The target was a bacterial protein from Hyphomicrobiales containing a 4'-phosphopantetheinyl transferase domain. Its site consisted of a beta strand near the N terminus, the adjoining sheet face, and several charged side chains from nearby helices.

Target sequence: MIVGVGVDLCRVDRIRRSVDRFGKDWLDEVFTDAEQARLGPGEQLVQRAAMGFALKEACSKTIGTGFAGGNRRHNFLVNIDGLGCSIRLTGAARRRAVNLCGTSALVQLRTHIRSTAWVSALAVLEVGSSRSWIGCTDLLSLLPD

The starting design, a 63-residue minibinder: MKTAKEIASEMFDEFLKNFPDVDAEVDFGNVEDMEKMTEEELKEEIKNNLKALKEIIEEQQKQ

Modelled complex:
Amino acid sequence: MIVGVGVDLCRVDRIRRSVDRFGKDWLDEVFTDAEQARLGPGEQLVQRAAMGFALKEACSKTIGTGFAGGNRRHNFLVNIDGLGCSIRLTGAARRRAVNLCGTSALVQLRTHIRSTAWVSALAVLEVGSSRSWIGCTDLLSLLPD
Amino acid sequence: MKTAKEIASEMFDEFLKNFPDVDAEVDFGNVEDMEKMTEEELKEEIKNNLKALKEIIEEQQKQ
């Protein structure tokens, strides 16, 4: 059962400008220290930050709350590496997802991402029949086709 | 004149007519960024999102 769908389309150049202008202050608003440690250097940081930002935005739309307070983005934990991406919901975001789904045992958050000059992120909140997990189920956005 | 969000929403609504058992709300972030896309760019990205959504729906329906 699909409970919610979120989409985010984010310009990589806007993220680059935010990082160039505000540096660590902007990164702290969006990412935990653990997440930041995995962003890498230079342009890789910009690309992974844009992907993480867009994933958090798309996921926040699946639960209908958006973000509240400065730490609500920290309730959407992303991991982005050379093999793909995943996202975990914690705290208030997790509680909202469980409330919408009516269970904690079968909650799934599926994601799809493309990265060009735009990061295009799709997130789908669903009640599945497999083991409960919240993260990226699909890395097709990282393939050339 | 349609906004970028209206175009994207209509594409999702038309797509979901093919899946009447899916009763989910669709919402969009960073609408200001979407408005800076050309219509061609926007439709391309939404089509890719819909391809991914189709795969997710079809996989769930097999379970």

All structures were modeled, and the effects on binding were estimated from them without experimental testing.

In the starting model, the binder laid its strand alongside the target's, with Glu25, Asp27 and Gly29 making backbone hydrogen bonds along target Val5 and Val7. Just beyond, binder Asn30 and Asp33 met target Asp8 and Arg14, while the binder's third helix crossed the sheet face. Each candidate was built from and compared with the reference, meaning the best design so far.

Introduced into the binder together, E45D, L53A and E59Q severely compromised predicted affinity. In the third helix, Glu45 and Glu59 had formed salt bridges with target Arg114 and Arg110, respectively, and Leu53 had grazed a hydrophobic patch. The candidate could not be placed reliably on the target, so there were no new contacts to show which mutation mattered.

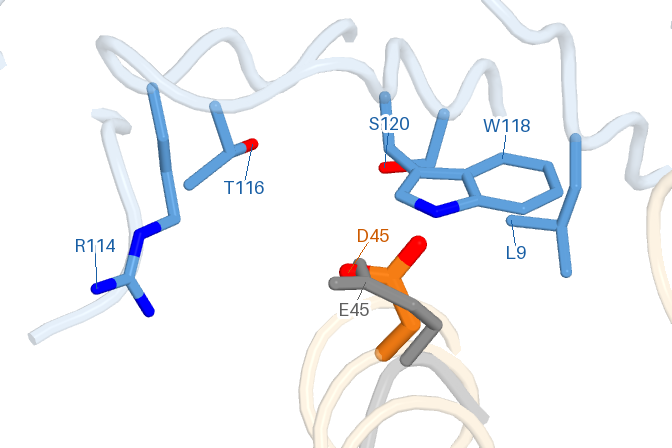
E45D, with the old side chain in gray, the new one in orange, and target residues including Arg114 and Ser120 in blue. Only one of the repeated predictions is pictured each time, with dashes for its possible hydrogen bonds; the text counts only contacts that most of the models share.

In silico, the affinity of the D33T, M34I and E45K candidate fell far below the reference's. Binder Thr33 gave up the salt bridge to target Arg14 and bonded to the backbone of target Leu9, while Ile34 lost methionine's packing against that leucine. Binder Lys45 could not pair with target Arg114. A replacement bridge from binder Glu32 to target Arg14 apparently did not compensate.

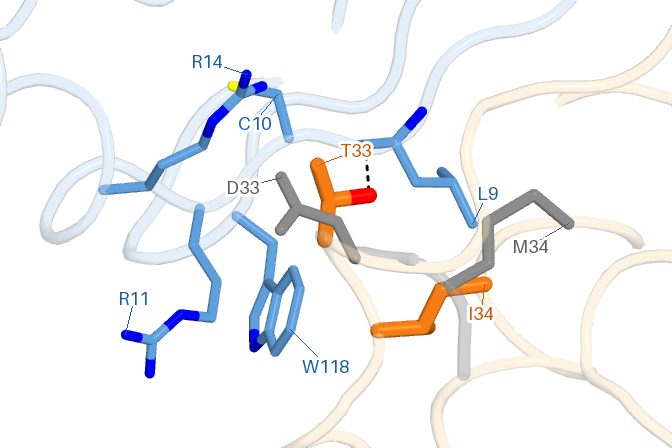
D33T and M34I beside target Leu9, Cys10, Arg11, Arg14 and Trp118.

The binder was next changed by E25K, with no net effect on predicted binding. Both residues bonded to target Val5 through the backbone, which probably explains why the charge reversal was tolerated. Some hydrogen bonds disappeared elsewhere at no evident cost, and the mutation was not kept.

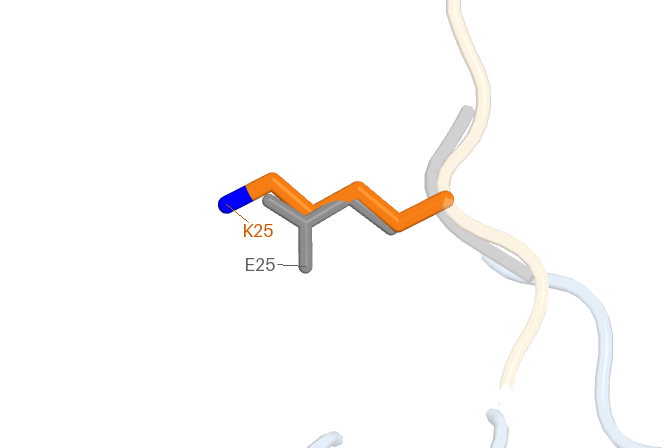
E25K, with no target residue near enough to be drawn.

With A24M, the binder likely ranked below the reference in affinity. In the loop before the strand, Met24 kept alanine's contact with target Ile2 and also reached target Val5. However, binder Val22 left Ile2, and binder Asn30 lost its backbone hydrogen bond to target Asp8, suggesting that the extra bulk disturbed the surrounding fit.

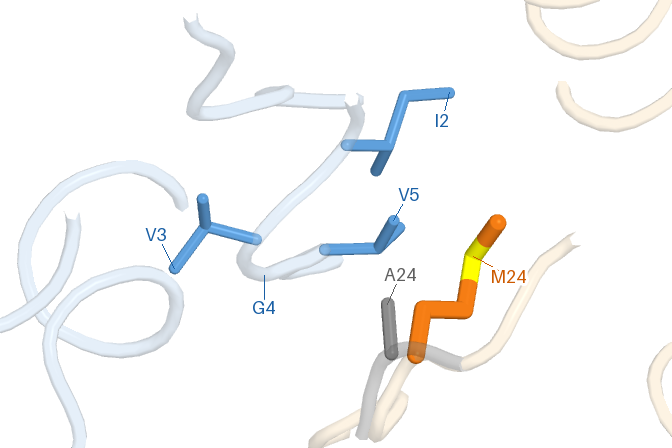
A24M alongside target Ile2, Val3, Gly4 and Val5.

Introducing G29S, N30Y and Q63S gave a weaker computed affinity. Binder Ser29 bonded to target Asp8 and Lys61 but no longer paired with the backbone of target Val7. Tyr30 exchanged hydrogen bonds to target Asp8 and Arg14 for packing against Arg14, Phe53 and Glu57, and the binder's terminal residue let go of target Ser129. Any of these losses could have contributed.

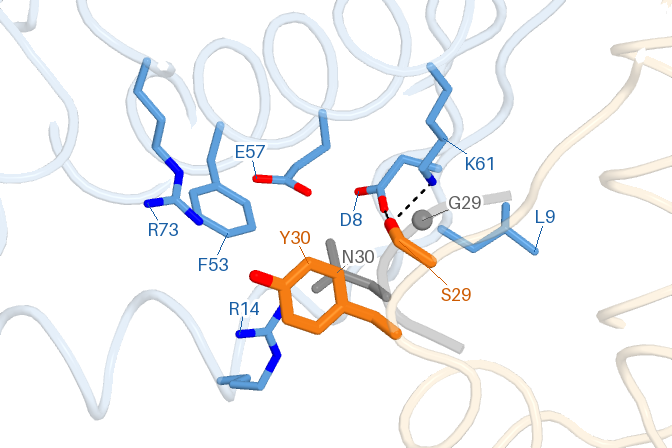
N30Y and G29S among target residues including Asp8, Arg14, Phe53, Glu57 and Lys61.

For the V22I, D27N and G29D candidate, modeled affinity declined relative to the reference. Binder Ile22 still touched target Ile2, and Asn27 preserved its strand pairing. Asp29 seemed the likeliest cause, since it lost the backbone bond to target Val7 and put a carboxylate near the similarly charged target Glu57.

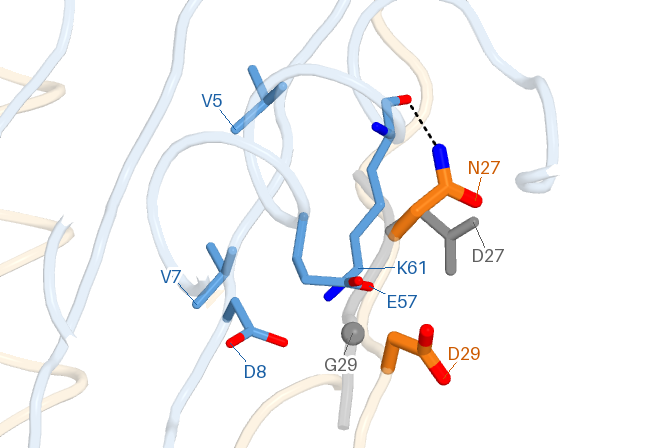
D27N and G29D facing target Val5, Val7, Asp8, Glu57 and Lys61.

The binder was then changed by V26D, M34F and L53K, and a large impairment of predicted binding followed. Val26 and Met34 had rested against target Val5 and Leu9, with Leu53 near target Ile2, Val5, Leu122 and Val124. No dependable bound arrangement emerged. Burying charges in such nonpolar surroundings is usually costly, making Asp26 and Lys53 plausible suspects.

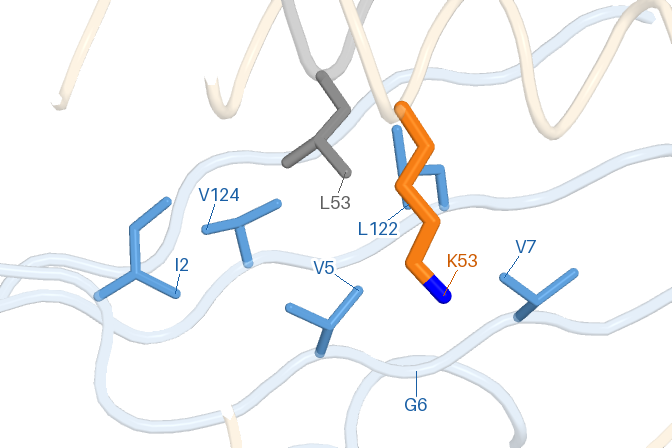
L53K near target residues including Ile2, Val5, Leu122 and Val124.

With G29A, the design likely ranked above the reference as a binder. Ala29 retained the backbone bond to target Val7 and added packing against target Asp8, Glu57 and Lys61, as though its methyl group filled a small gap. Binder Asp27 gained a salt bridge to Lys61 and binder Asn30 a hydrogen bond to Glu57, although backbone-mediated bonds from Asn30 and Asp33 were lost. This candidate became the reference.

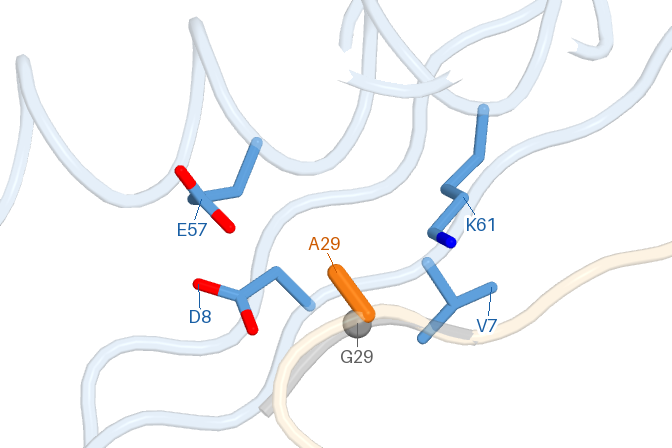
G29A beside target Val7, Asp8, Glu57 and Lys61.

Introduced into this new reference, V26F, F28D and Q60V sharply reduced predicted affinity. Binder Asp28 lost phenylalanine's contact with target Val7, and Phe26 lay against Val7 instead of Val5. The binder shifted, breaking its backbone pairing with target Val5, which suggested that the original hydrophobic side chains helped align the strand. Binder Val60 also forfeited hydrogen bonds to target Met1 and Glu126.

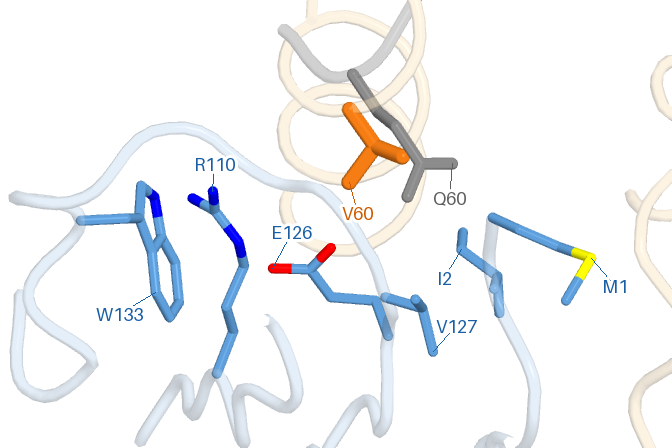
Q60V with target residues including Met1, Arg110 and Glu126.

In silico, the affinity of the V26Y, N48R and I56Y candidate was on par with the reference's. Binder Tyr26 stayed against target Val5, while Tyr56 contacted target Ile2, Gln108 and Val124 and hydrogen-bonded to Glu126. However, binder Arg48 approached the positive target Arg114, and binder Glu59 lost its bridge to target Arg110. Gains and losses may have canceled, and the reference was retained.

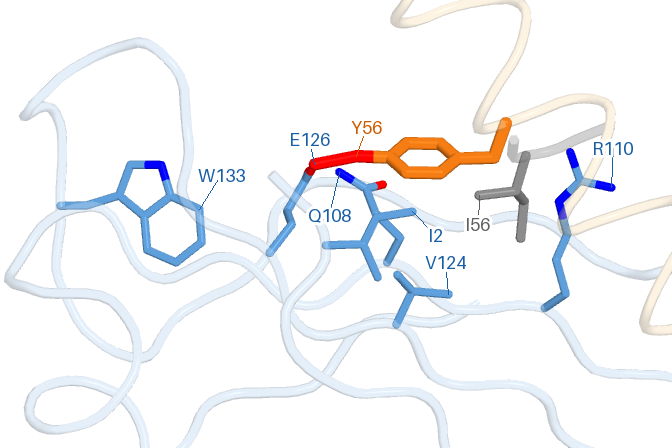
I56Y among target residues including Ile2, Gln108, Arg110, Val124 and Glu126.

Changing the binder by D27L, A29Y and Q60I greatly impaired modeled binding. Leu27 kept its backbone bonds but could not form the salt bridge to target Lys61. Tyr29, probably too large for the space alanine occupied, lost its pairing with target Val7, and neighboring Asn30 came away from target Asp8. Binder Ile60 offered only packing where glutamine had made hydrogen bonds.

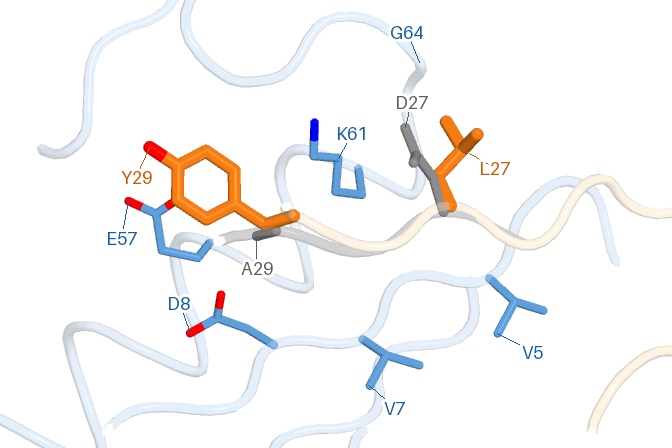
D27L and A29Y opposite target residues including Val7, Asp8, Glu57 and Lys61.

With E25D, D33Y and L42T, the candidate was expected to bind less well than the reference. Asp25 preserved the backbone bond to target Val5. Tyr33 still lay against target Arg14 but lacked the charge for a salt bridge, and Thr42 lost a marginal contact with target Leu9. Binder Glu59 also parted from target Arg110, so weaker charge pairing was a reasonable explanation.

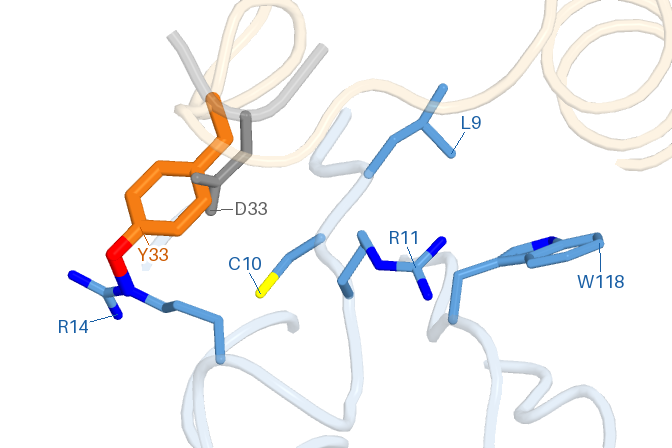
D33Y near target Leu9, Cys10, Arg11, Arg14 and Trp118.

Introduced alone, N30Y compromised predicted affinity. In the reference, this loop asparagine hydrogen-bonded to target Asp8 and Glu57, whereas tyrosine simply leaned against target Arg14, Phe53 and Glu57. With the mutation now isolated, this charged corner appeared to prefer a compact hydrogen-bonding group to an aromatic ring.

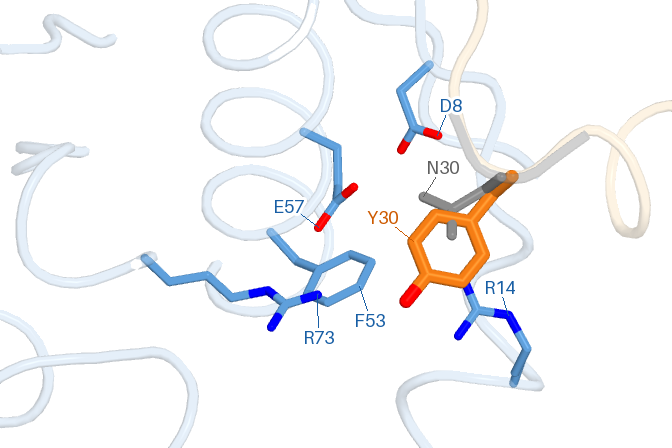
N30Y among target Asp8, Arg14, Phe53, Glu57 and Arg73.

The computed affinity of the E25D, D27Q and E41L candidate improved over the reference's. In the third helix, Glu41 had only brushed target Trp118, whereas Leu41 settled against both that ring and target Arg114. Asp25 and Gln27 maintained the strand pairing, although Gln27 touched target Lys61 without a salt bridge, and binder Asn30 and Asp33 regained hydrogen bonds. The leucine packing was a plausible source of the gain, but it was never tested alone. All three mutations were carried forward.

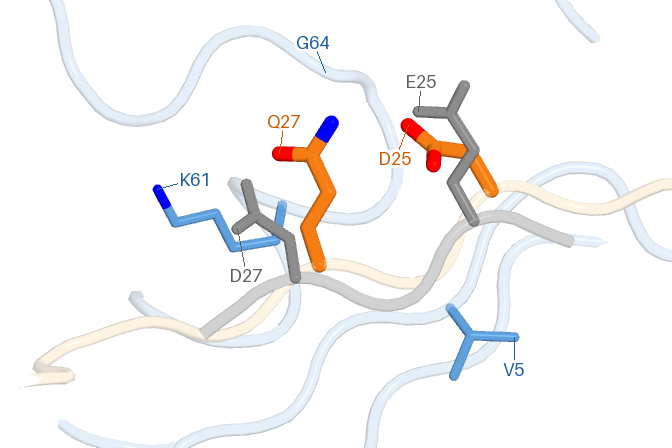
D27Q and E25D beside target Val5, Lys61 and Gly64.

This reference was changed by V26M, A29K and E45L, and predicted binding suffered badly. The complex was too uncertain for its contacts to be read. Binder Val26 had touched target Val5, as methionine might also do. Lysine, however, would put a long cation where Ala29 had met target Lys61, and leucine could not reproduce Glu45's polar bonds to target His112 and Arg114.

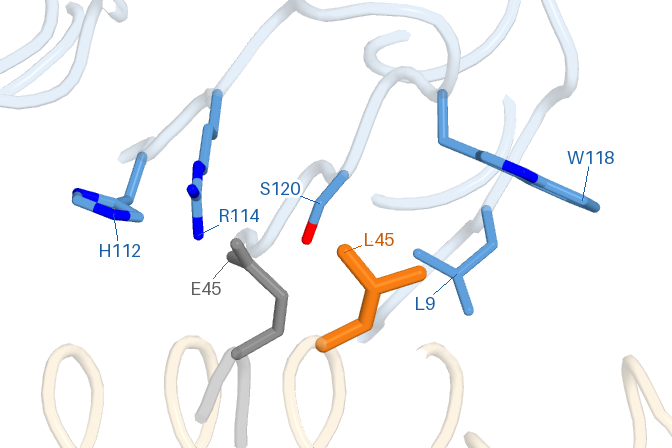
E45L with target Leu9, His112, Arg114, Trp118 and Ser120.

With A29I, E45D and Q60R, the candidate likely ranked far below the reference as a binder. Ile29 kept alanine's partners, and Arg60 formed a salt bridge with target Glu126. The shorter Asp45 bonded to target His112 and Ser120 but lost the bridge to Arg114, while binder Asn30 lost its bond to target Glu57. These contacts did not fully explain so large a decline.

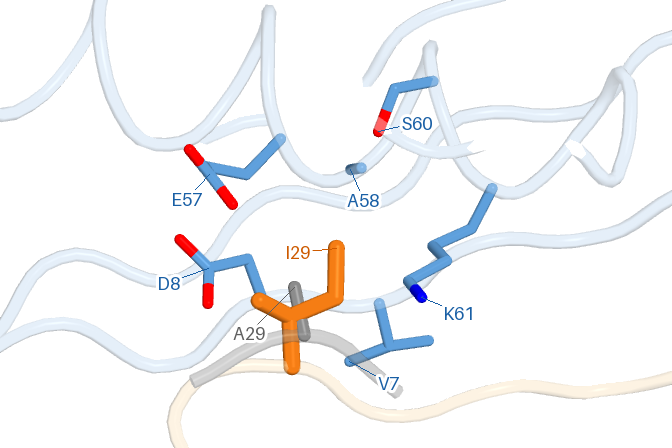
A29I among target residues including Val7, Asp8, Glu57 and Lys61.

The best design overall combined G29A with E25D, D27Q and E41L. It had a confidently modeled interface and was predicted to bind better than the start.

Its sequence: MKTAKEIASEMFDEFLKNFPDVDADVQFANVEDMEKMTEELLKEEIKNNLKALKEIIEEQQKQ

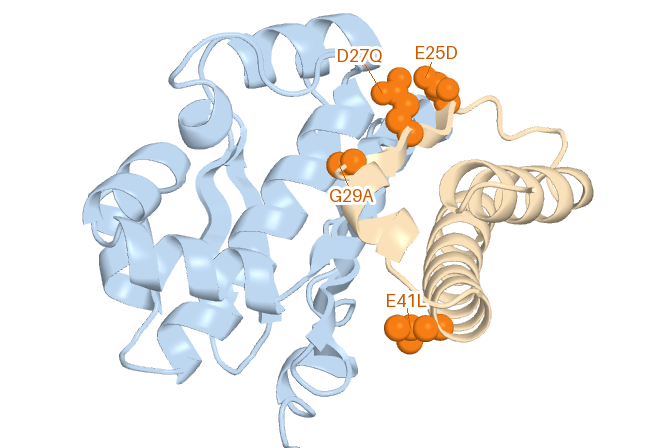
The whole final complex, with the target in pale blue, the binder in pale orange and side chains differing from the start as orange spheres.

The predictions favored a binder whose strand paired with target Val5 and Val7 through the backbone at positions 25, 27 and 29. Position 25 accepted either charge, and position 27 did not require an acid. At position 29, alanine beat glycine, while larger residues appeared only in poorer candidates that carried other mutations too. Around the strand, the preferred design placed hydrophobic side chains at binder positions 12, 26 and 28 against those target valines, and at 34, 37 and 41 around target Leu9 and Trp118.

Among polar binder residues, the models favored Asn30 by target Asp8 and Glu57, Asp33 by target Arg14, Glu45 by target Arg114, and Gln60 by target Glu126, though only Asn30 was probed alone. They argued against methionine at binder position 24 and tyrosine at 30. More tentatively, since those mutations came in groups, they argued against charges at 26, 28 or 53, crowding position 29, and replacing Glu45, even with aspartate.